Scientist: The target is a TIGR03618 family F420-dependent PPOX class oxidoreductase from Actinomycetes.

Target sequence: MQLPESARELILSGAIAHMVTINPDGGPQVSNIWVDVDGDDLISGHFGEYRKITNIRRDSRVAYSFTAPEPMPNGMHPNLVLYGTAEILEGGAPELVSRLALRYVAPDFDYPVPEGRPAGFTIRATIRRIAGVGPWVG

Starting nanobody, numbered sequentially: EVQLVESGGGLVQAGGSLGLSCSASGLILSNVDVGWYRQAPGKQREFVARITMSGDTTYADTVKGRFTISRDNAKNTVYLQMNSLKPEDTAVYYCSSEYEGVTAYWGQGTLVTVSS

Backbone model:
């Protein structure tokens, strides 16, 4: 689906993604990650074959939660929730993590990628539904 | 400019306790994993403890049960509480910002000396 501009702006501001994948027992696994937006998809880079990677290969359903940094007048923070399906692509992690470090850590940051590491994995998520509280929902 | 600044080091008697802090400027610590490492003179830097962005903690076997890592995101600070200190805990302690198992920044270090 097409991401609303307000959702895109929150993600590109460097909000941490709380990513949910589905464990073999059907329960959730939650991890905090850096994400980028590529078109209307979410992408992230990973150097190891972590639980989230094996989970997605078995069950492609994913969710992401983001919290906006500024509270509303009632003191609660807006939140963005994205539901979708993801695929695992081989490689691309060094370039993607380095680019994301400029956003999540510092604009002049040079992320030190260890010599000889494998190219890792890219998670690409196609977004199917948007929820939460904020300008990204009607 | 990103800086990680450790504080709280000093001289302490064996069996005593010491609390270290790692404060950041120019980066939000809740956006990264944070590690504590230590290096004694003439030794390799070794892992001590880590706290992830999710709040999960991991400890080296040599400190498990004696050291506690914690995070205060409102203060942009990570702590290392060290109890039951031993002379072999003597080292310069460094905090690190990390993502995907790779250290991005190191602090300058704070010296901990444990006397017998």
């Amino acid at each position: 689906m097409q991401l609303p501009e307000s959702a895109r702006e929150l993600i590109l501001s460097g909000a941490i993604a709380h990513m949910v994948t589905i464990n073999p027992d059907g329960g959730p696994q939650v991890s905090n990650i850096w994400v980028d937006v590529d078109g209307d998809d979410l992408i992230s880079g990973h150097f190891g074959e972590y639980r989230k990677i094996t989970n997605i290969r078995r069950d492609s359903r994913v969710a992401y939660s983001f919290t906006a940094p500024e509270p509303m007048p009632n003191g609660m923070h807006p939140n963005l929730v994205l539901y979708g399906t993801a695929e695992i692509l081989e490689g691309g992690a060094p370039e993607l993590v380095s680019r994301l470090a400029l956003r999540y850590v510092a604009p002049d940051f040079d992320y030190p990628v260890p010599e000889g590491r494998p190219a890792g994995f890219t998670i690409r998520a196609t977004i199917r539904r948007i929820a939460g509280v904020g300008p990204w929902v009607g | 400019e990103v800086q990680l600044v450790e504080s709280g080091g000093g001289l302490v008697q064996a069996g005593g306790s010491l609390g270290l802090s790692c404060s950041a400027s120019g980066l939000i610590l809740s956006n990264v994993d944070v590690g504590w490492y230590r290096q004694a003179p003439g030794k390799q830097r070794e892992f001590v403890a880590r706290i992830t962005m999710s709040g999960d903690t991991t400890y080296a076997d040599t400190v498990k049960g004696r050291f506690t890592i914690s995070r205060d995101n409102a203060k942009n600070t990570v702590y290392l509480q060290m109890n039951s200190l031993k002379p072999e805990d003597t080292a310069v302690y460094y905090c690190s910002s990390e993502y995907e198992g790779v250290t991005a920044y190191w602090g300058q270090g704070t010296l901990v000396t444990v006397s017998s």

Colleague: The structures and binding effects here are all computed predictions, not measurements.

Scientist: The binder's N31, in CDR1, rests on target I16 and hydrogen-bonds to target W34 and the Y104 backbone. Is N31R a gain or a loss?

Colleague: A predicted gain, so it becomes the parent. Arginine keeps the I16 contact and the main-chain bond to W34, packs against target G14 and Y104, and bonds to the G14 backbone. Its length probably lets it cover more surface while reaching a carbonyl.

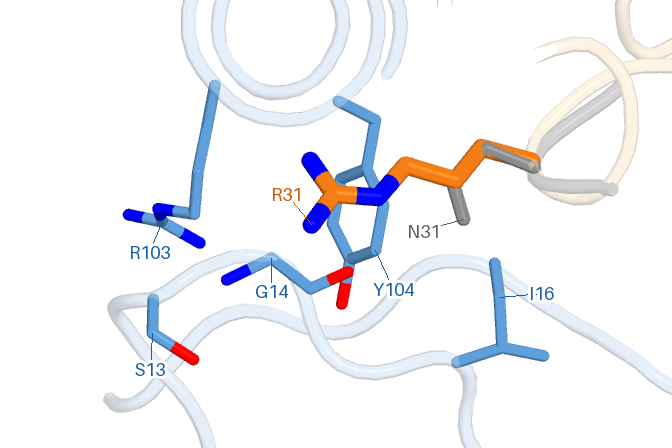
N31R beside target S13, G14, I16, R103 and Y104, with the old side chain gray, the new one orange and target residues blue. In every panel, a dashed line is a polar contact in that particular model; the text goes by what most predictions agree on, which may be fewer bonds.

Scientist: In CDR2, S54 hydrogen-bonds to the backbone of target N32. How well does S54H bind?

Colleague: Probably less well than the parent. Histidine only leans on N32, and the binder's M53 loses its bond to N32 and its contact with target W34. The ring may be too bulky here.

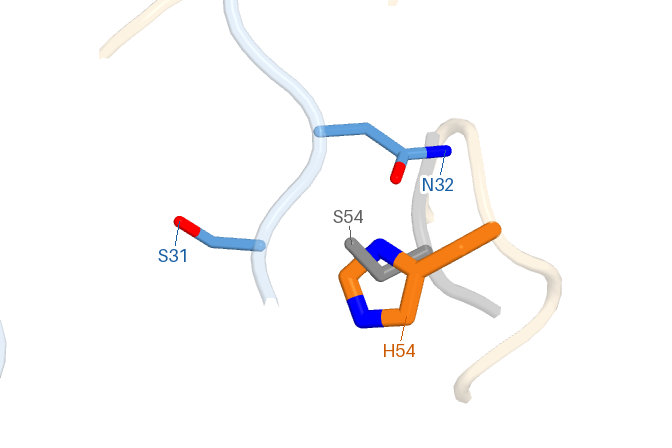
S54H with target S31 and N32.

Scientist: E100, in CDR3, packs against and hydrogen-bonds to target H46, F47 and Y50. Should I worry that E100K wrecks binding?

Colleague: Yes, binding is predicted to worsen greatly, and no reliable pose emerges. Lysine reverses the charge and cannot accept hydrogen bonds, which likely explains it.

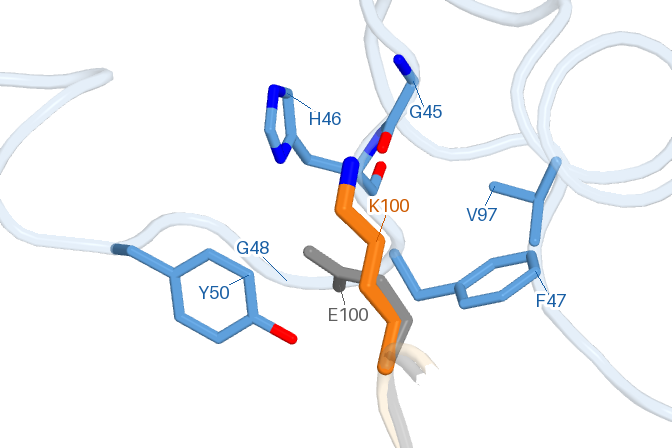
E100K laid onto the parent's pose, near target H46, F47 and Y50.

Scientist: Take S54D, Y99T and E100D together. Besides the contacts of S54 and E100, this involves CDR3's Y99, which packs on target W34 and V97 and bonds to the W34 backbone and to Y111. Is it an improvement?

Colleague: No, a large predicted step backward, with no trustworthy pose. Shortening two CDR3 side chains may leave their partners out of reach, but no one substitution can be blamed.

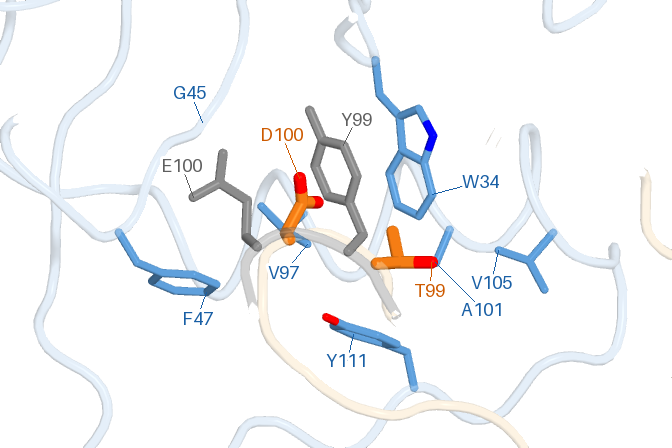
E100D and Y99T laid onto the parent's pose, near target W34, F47, V97 and Y111.

Scientist: CDR1's L27 lies against target V105. What does L27M do to the interaction when Y99E also replaces the ring on target W34?

Colleague: The pair is predicted to loosen it severely, leaving the placement uncertain. A charge among greasy residues is a plausible cause, though methionine's part is unknown.

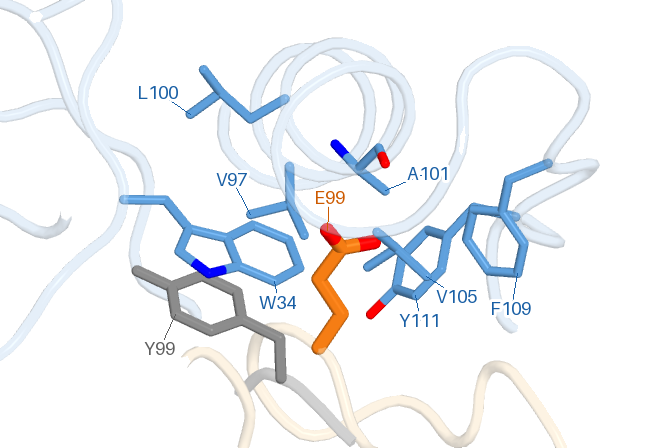
Y99E laid onto the parent's pose, near target W34, V97 and Y111.

Scientist: V102, in CDR3, touches target F47, Y111 and R117. Does V102R disrupt association?

Colleague: No, it looks essentially unaffected, and the parent stays. Arginine hydrogen-bonds to target S98, Y111 and the P112 backbone, but the F47 contact goes, as does the binder's Y99 bond to Y111. Gains and losses may cancel.

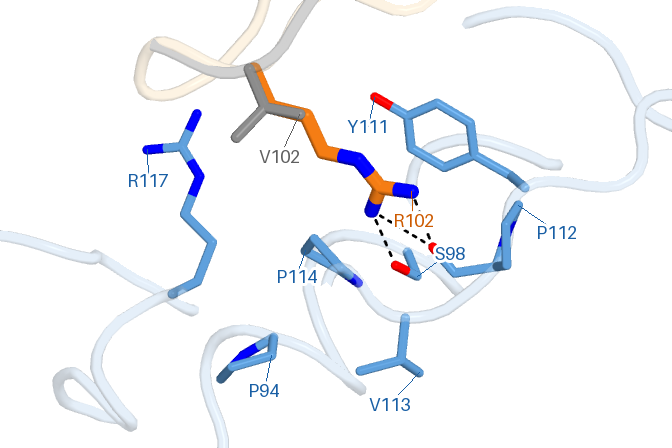
V102R with target S98, Y111, P112, P114 and R117.

Scientist: Is Y99L alone a gain or a loss, given tyrosine's packing and bonding at target W34?

Colleague: Seemingly a heavy loss. Leucine packs on target W34, V97 and Y111, but makes neither hydrogen bond, and the binder's Y105 leaves target V105. Hydrophobicity alone appears insufficient.

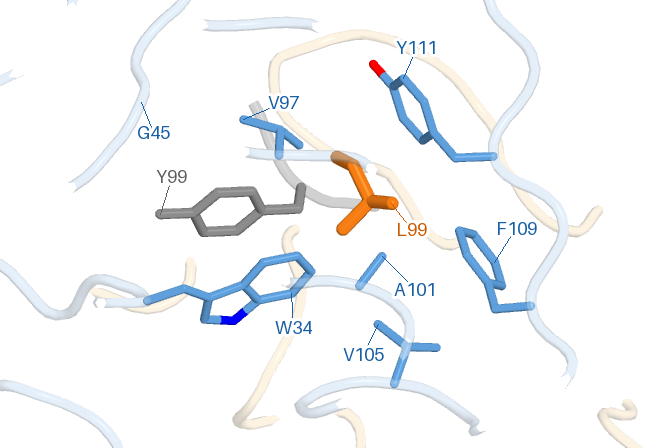
Y99L with target W34, V97 and Y111.

Scientist: And with Y99R in that spot between target W34 and V97, how well does it bind?

Colleague: Probably far less well. Arginine keeps the W34 packing and main-chain bond to Y111, but loses V97 and the bond to the W34 backbone. Like leucine, it lacks the hydroxyl-tipped ring that seems to serve both needs.

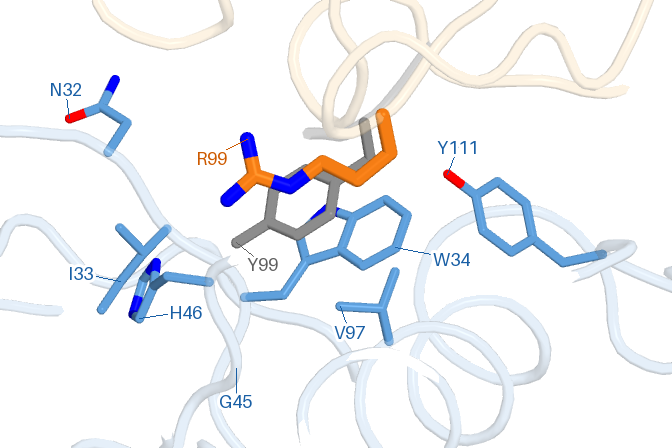
Y99R with target I33, W34, V97 and Y111.

Scientist: The parent's R31 spans target G14, I16 and Y104. Should R31S worry me?

Colleague: Yes, predicted binding drops sharply. Only the main-chain bond to target W34 survives, presumably because serine is too short to reach the rest.

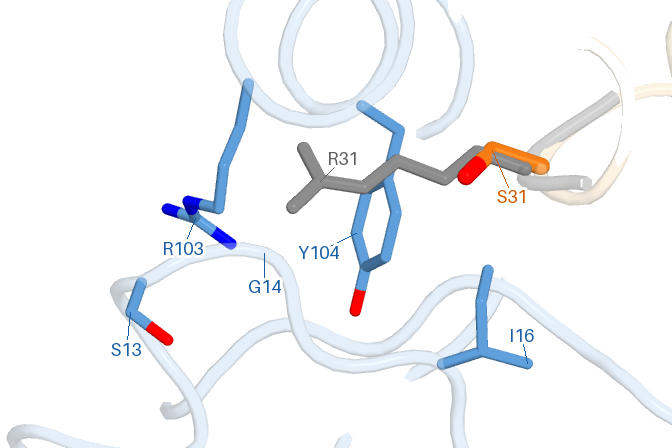
R31S with target G14, I16 and Y104.

Scientist: In CDR1, G26 grazes target V105, L27 packs on it, and R31 bonds to target G14. Does combining G26S, L27F and R31Y improve on the parent?

Colleague: No, it is a predicted step backward. Serine and phenylalanine meet V105 much as before, though the binder's Y105 loses it. Tyrosine keeps target I16 and W34 but misses G14 and Y104, which may contribute.

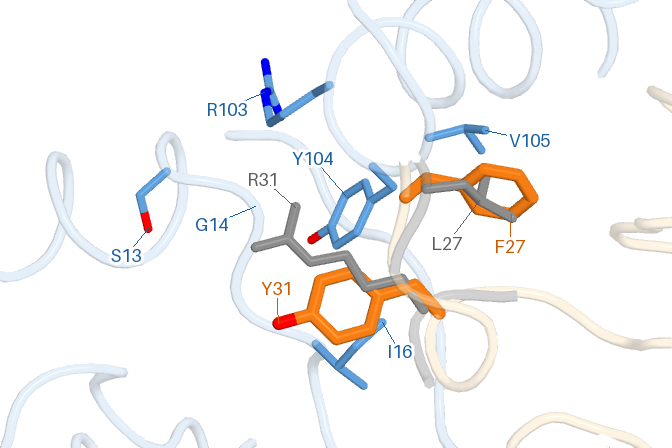
R31Y and L27F with target G14, I16, Y104 and V105.

Scientist: CDR3's A104 touches target F109 and Y111. What does A104V do alongside R31E and Y99P, which replace residues bonded to target G14 and W34?

Colleague: Together they should greatly loosen the interaction, and there is no dependable pose. Glutamate cannot donate a bond to a carbonyl and proline lacks a backbone NH, but the effects are inseparable.

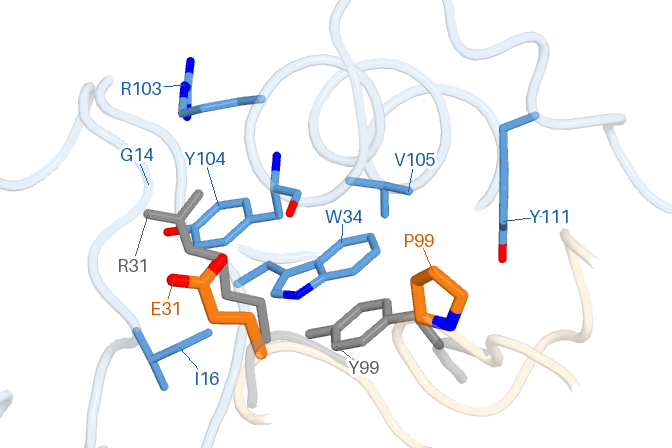
R31E and Y99P laid onto the parent's pose, near target G14, I16, W34 and Y111.

Scientist: CDR1's L29 has no lasting contact, R31 covers target G14 and I16, and CDR3's T103 brushes target P112. Do L29I, R31N and T103P disrupt association?

Colleague: Yes, severely in the prediction. The pose moves, asparagine only skims target I16 and W34, and the binder's L27 and M53 lose contacts. Giving up arginine probably matters, though the other substitutions may too.

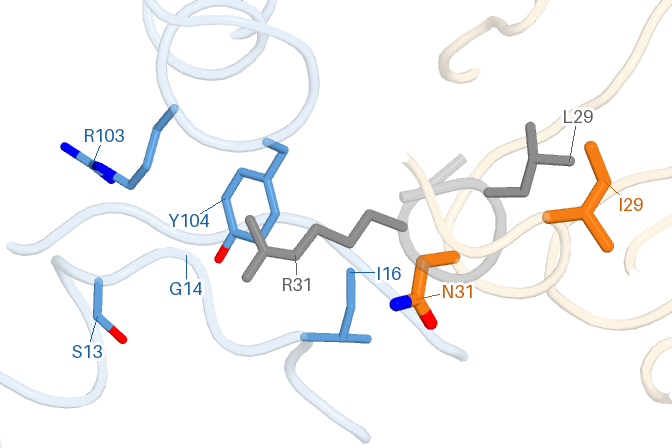
R31N and L29I with target G14, I16 and Y104.

Scientist: Is Y99W with T103L a gain or a loss? They enlarge the ring on target W34 and the side chain near target P112.

Colleague: Seemingly a major loss, with no settled pose. Tryptophan might not fit where tyrosine does, but leucine could share the blame.

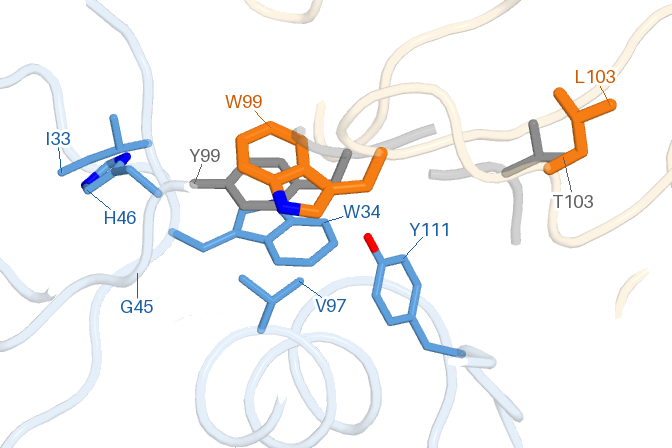
Y99W and T103L laid onto the parent's pose, near target I33, W34, V97 and Y111.

Scientist: In CDR3, T103 brushes target P112, A104 touches target F109 and Y111, and Y105 packs on target V105 and F109. After T103P, A104F and Y105N, how well does it bind?

Colleague: Probably better, and this mutant becomes the parent. Phenylalanine nestles among target W34, V105, F109, Y111 and P112, while proline and asparagine make no steady contact. The binder's framework V2 also reaches F109. Filling that hydrophobic patch is an appealing explanation, but A104F is never tried alone.

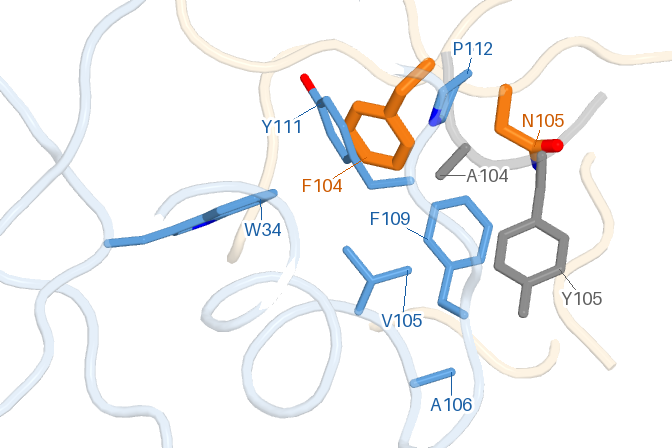
A104F and Y105N with target W34, V105, F109, Y111 and P112.

Scientist: Neither CDR1's I28 nor CDR2's T52 steadily touches the target. Should I worry about I28K with T52D?

Colleague: No, the pair is expected to enhance binding, and both carry forward. Neither new residue makes steady contact. The binder's S54 gains a hydrogen bond to target N32, but the contacts do not clearly explain the improvement.

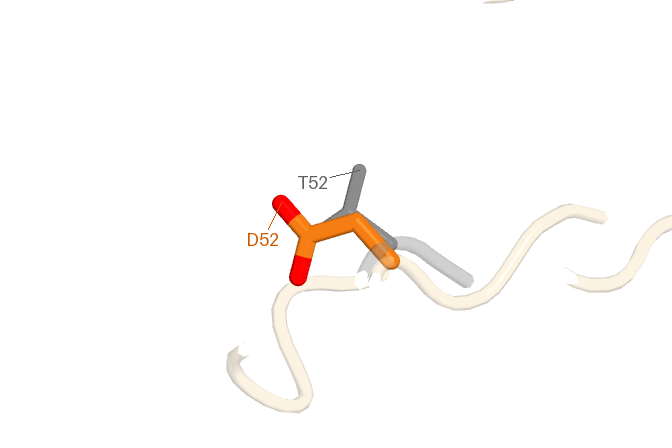
T52D, with no target residue close enough to draw.

Scientist: The binder's G26 grazes target V105 and A106. Is G26A an improvement?

Colleague: No, it is predicted to be roughly equal, so the parent stays. Alanine grazes the same residues, and its methyl apparently adds little.

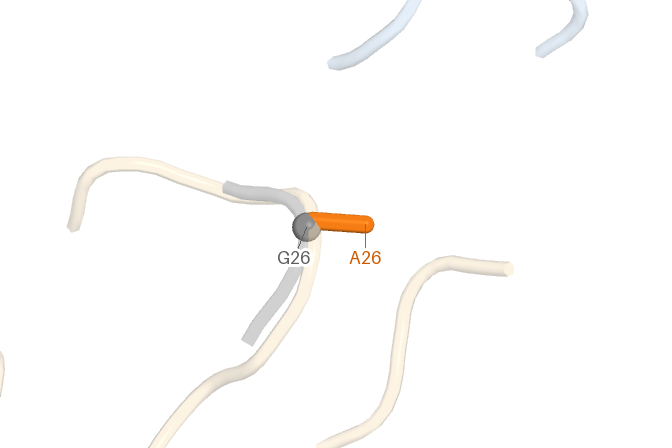
G26A, with no target residue close enough to draw.

Scientist: Which design is best overall?

Colleague: The one carrying I28K, N31R, T52D, T103P, A104F and Y105N. It is predicted to bind far better than the start, with a confidently modelled interface.

Its sequence: EVQLVESGGGLVQAGGSLGLSCSASGLKLSRVDVGWYRQAPGKQREFVARIDMSGDTTYADTVKGRFTISRDNAKNTVYLQMNSLKPEDTAVYYCSSEYEGVPFNWGQGTLVTVSS

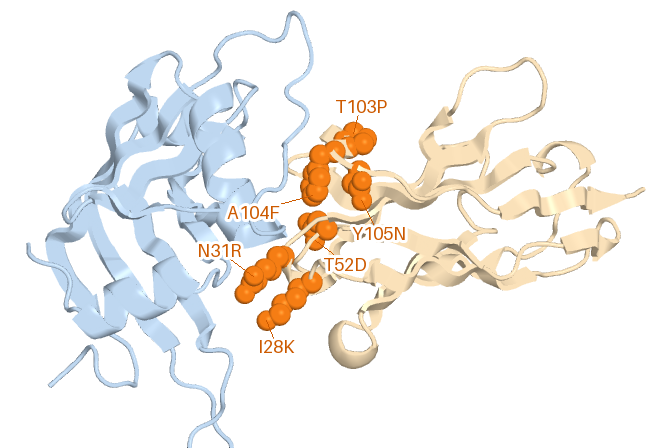
The final complex, target pale blue and binder pale orange, with side chains that differ from the start as orange spheres.

Scientist: What does this target want from a binder?

Colleague: The predictions favor a long hydrogen-bond donor at binder position 31, where arginine finally reaches the backbone of target S13, G14 and R103. They favor tyrosine at 99, packing on target I33 and W34 and bonding to the W34 backbone, and glutamate at 100, bonding to target H46 and forming a salt bridge with target K52.

The best design also puts an aromatic ring at 104 into the patch around target F109 and Y111, keeps a hydrophobic residue at 27 against target V105, and presents M53 and a small polar S54 to target N32. Positions 26 and 102 tolerate the substitutions tried. The predictions argue against shortening R31, replacing Y99, reversing the charge of E100 or placing a bulky ring at 54.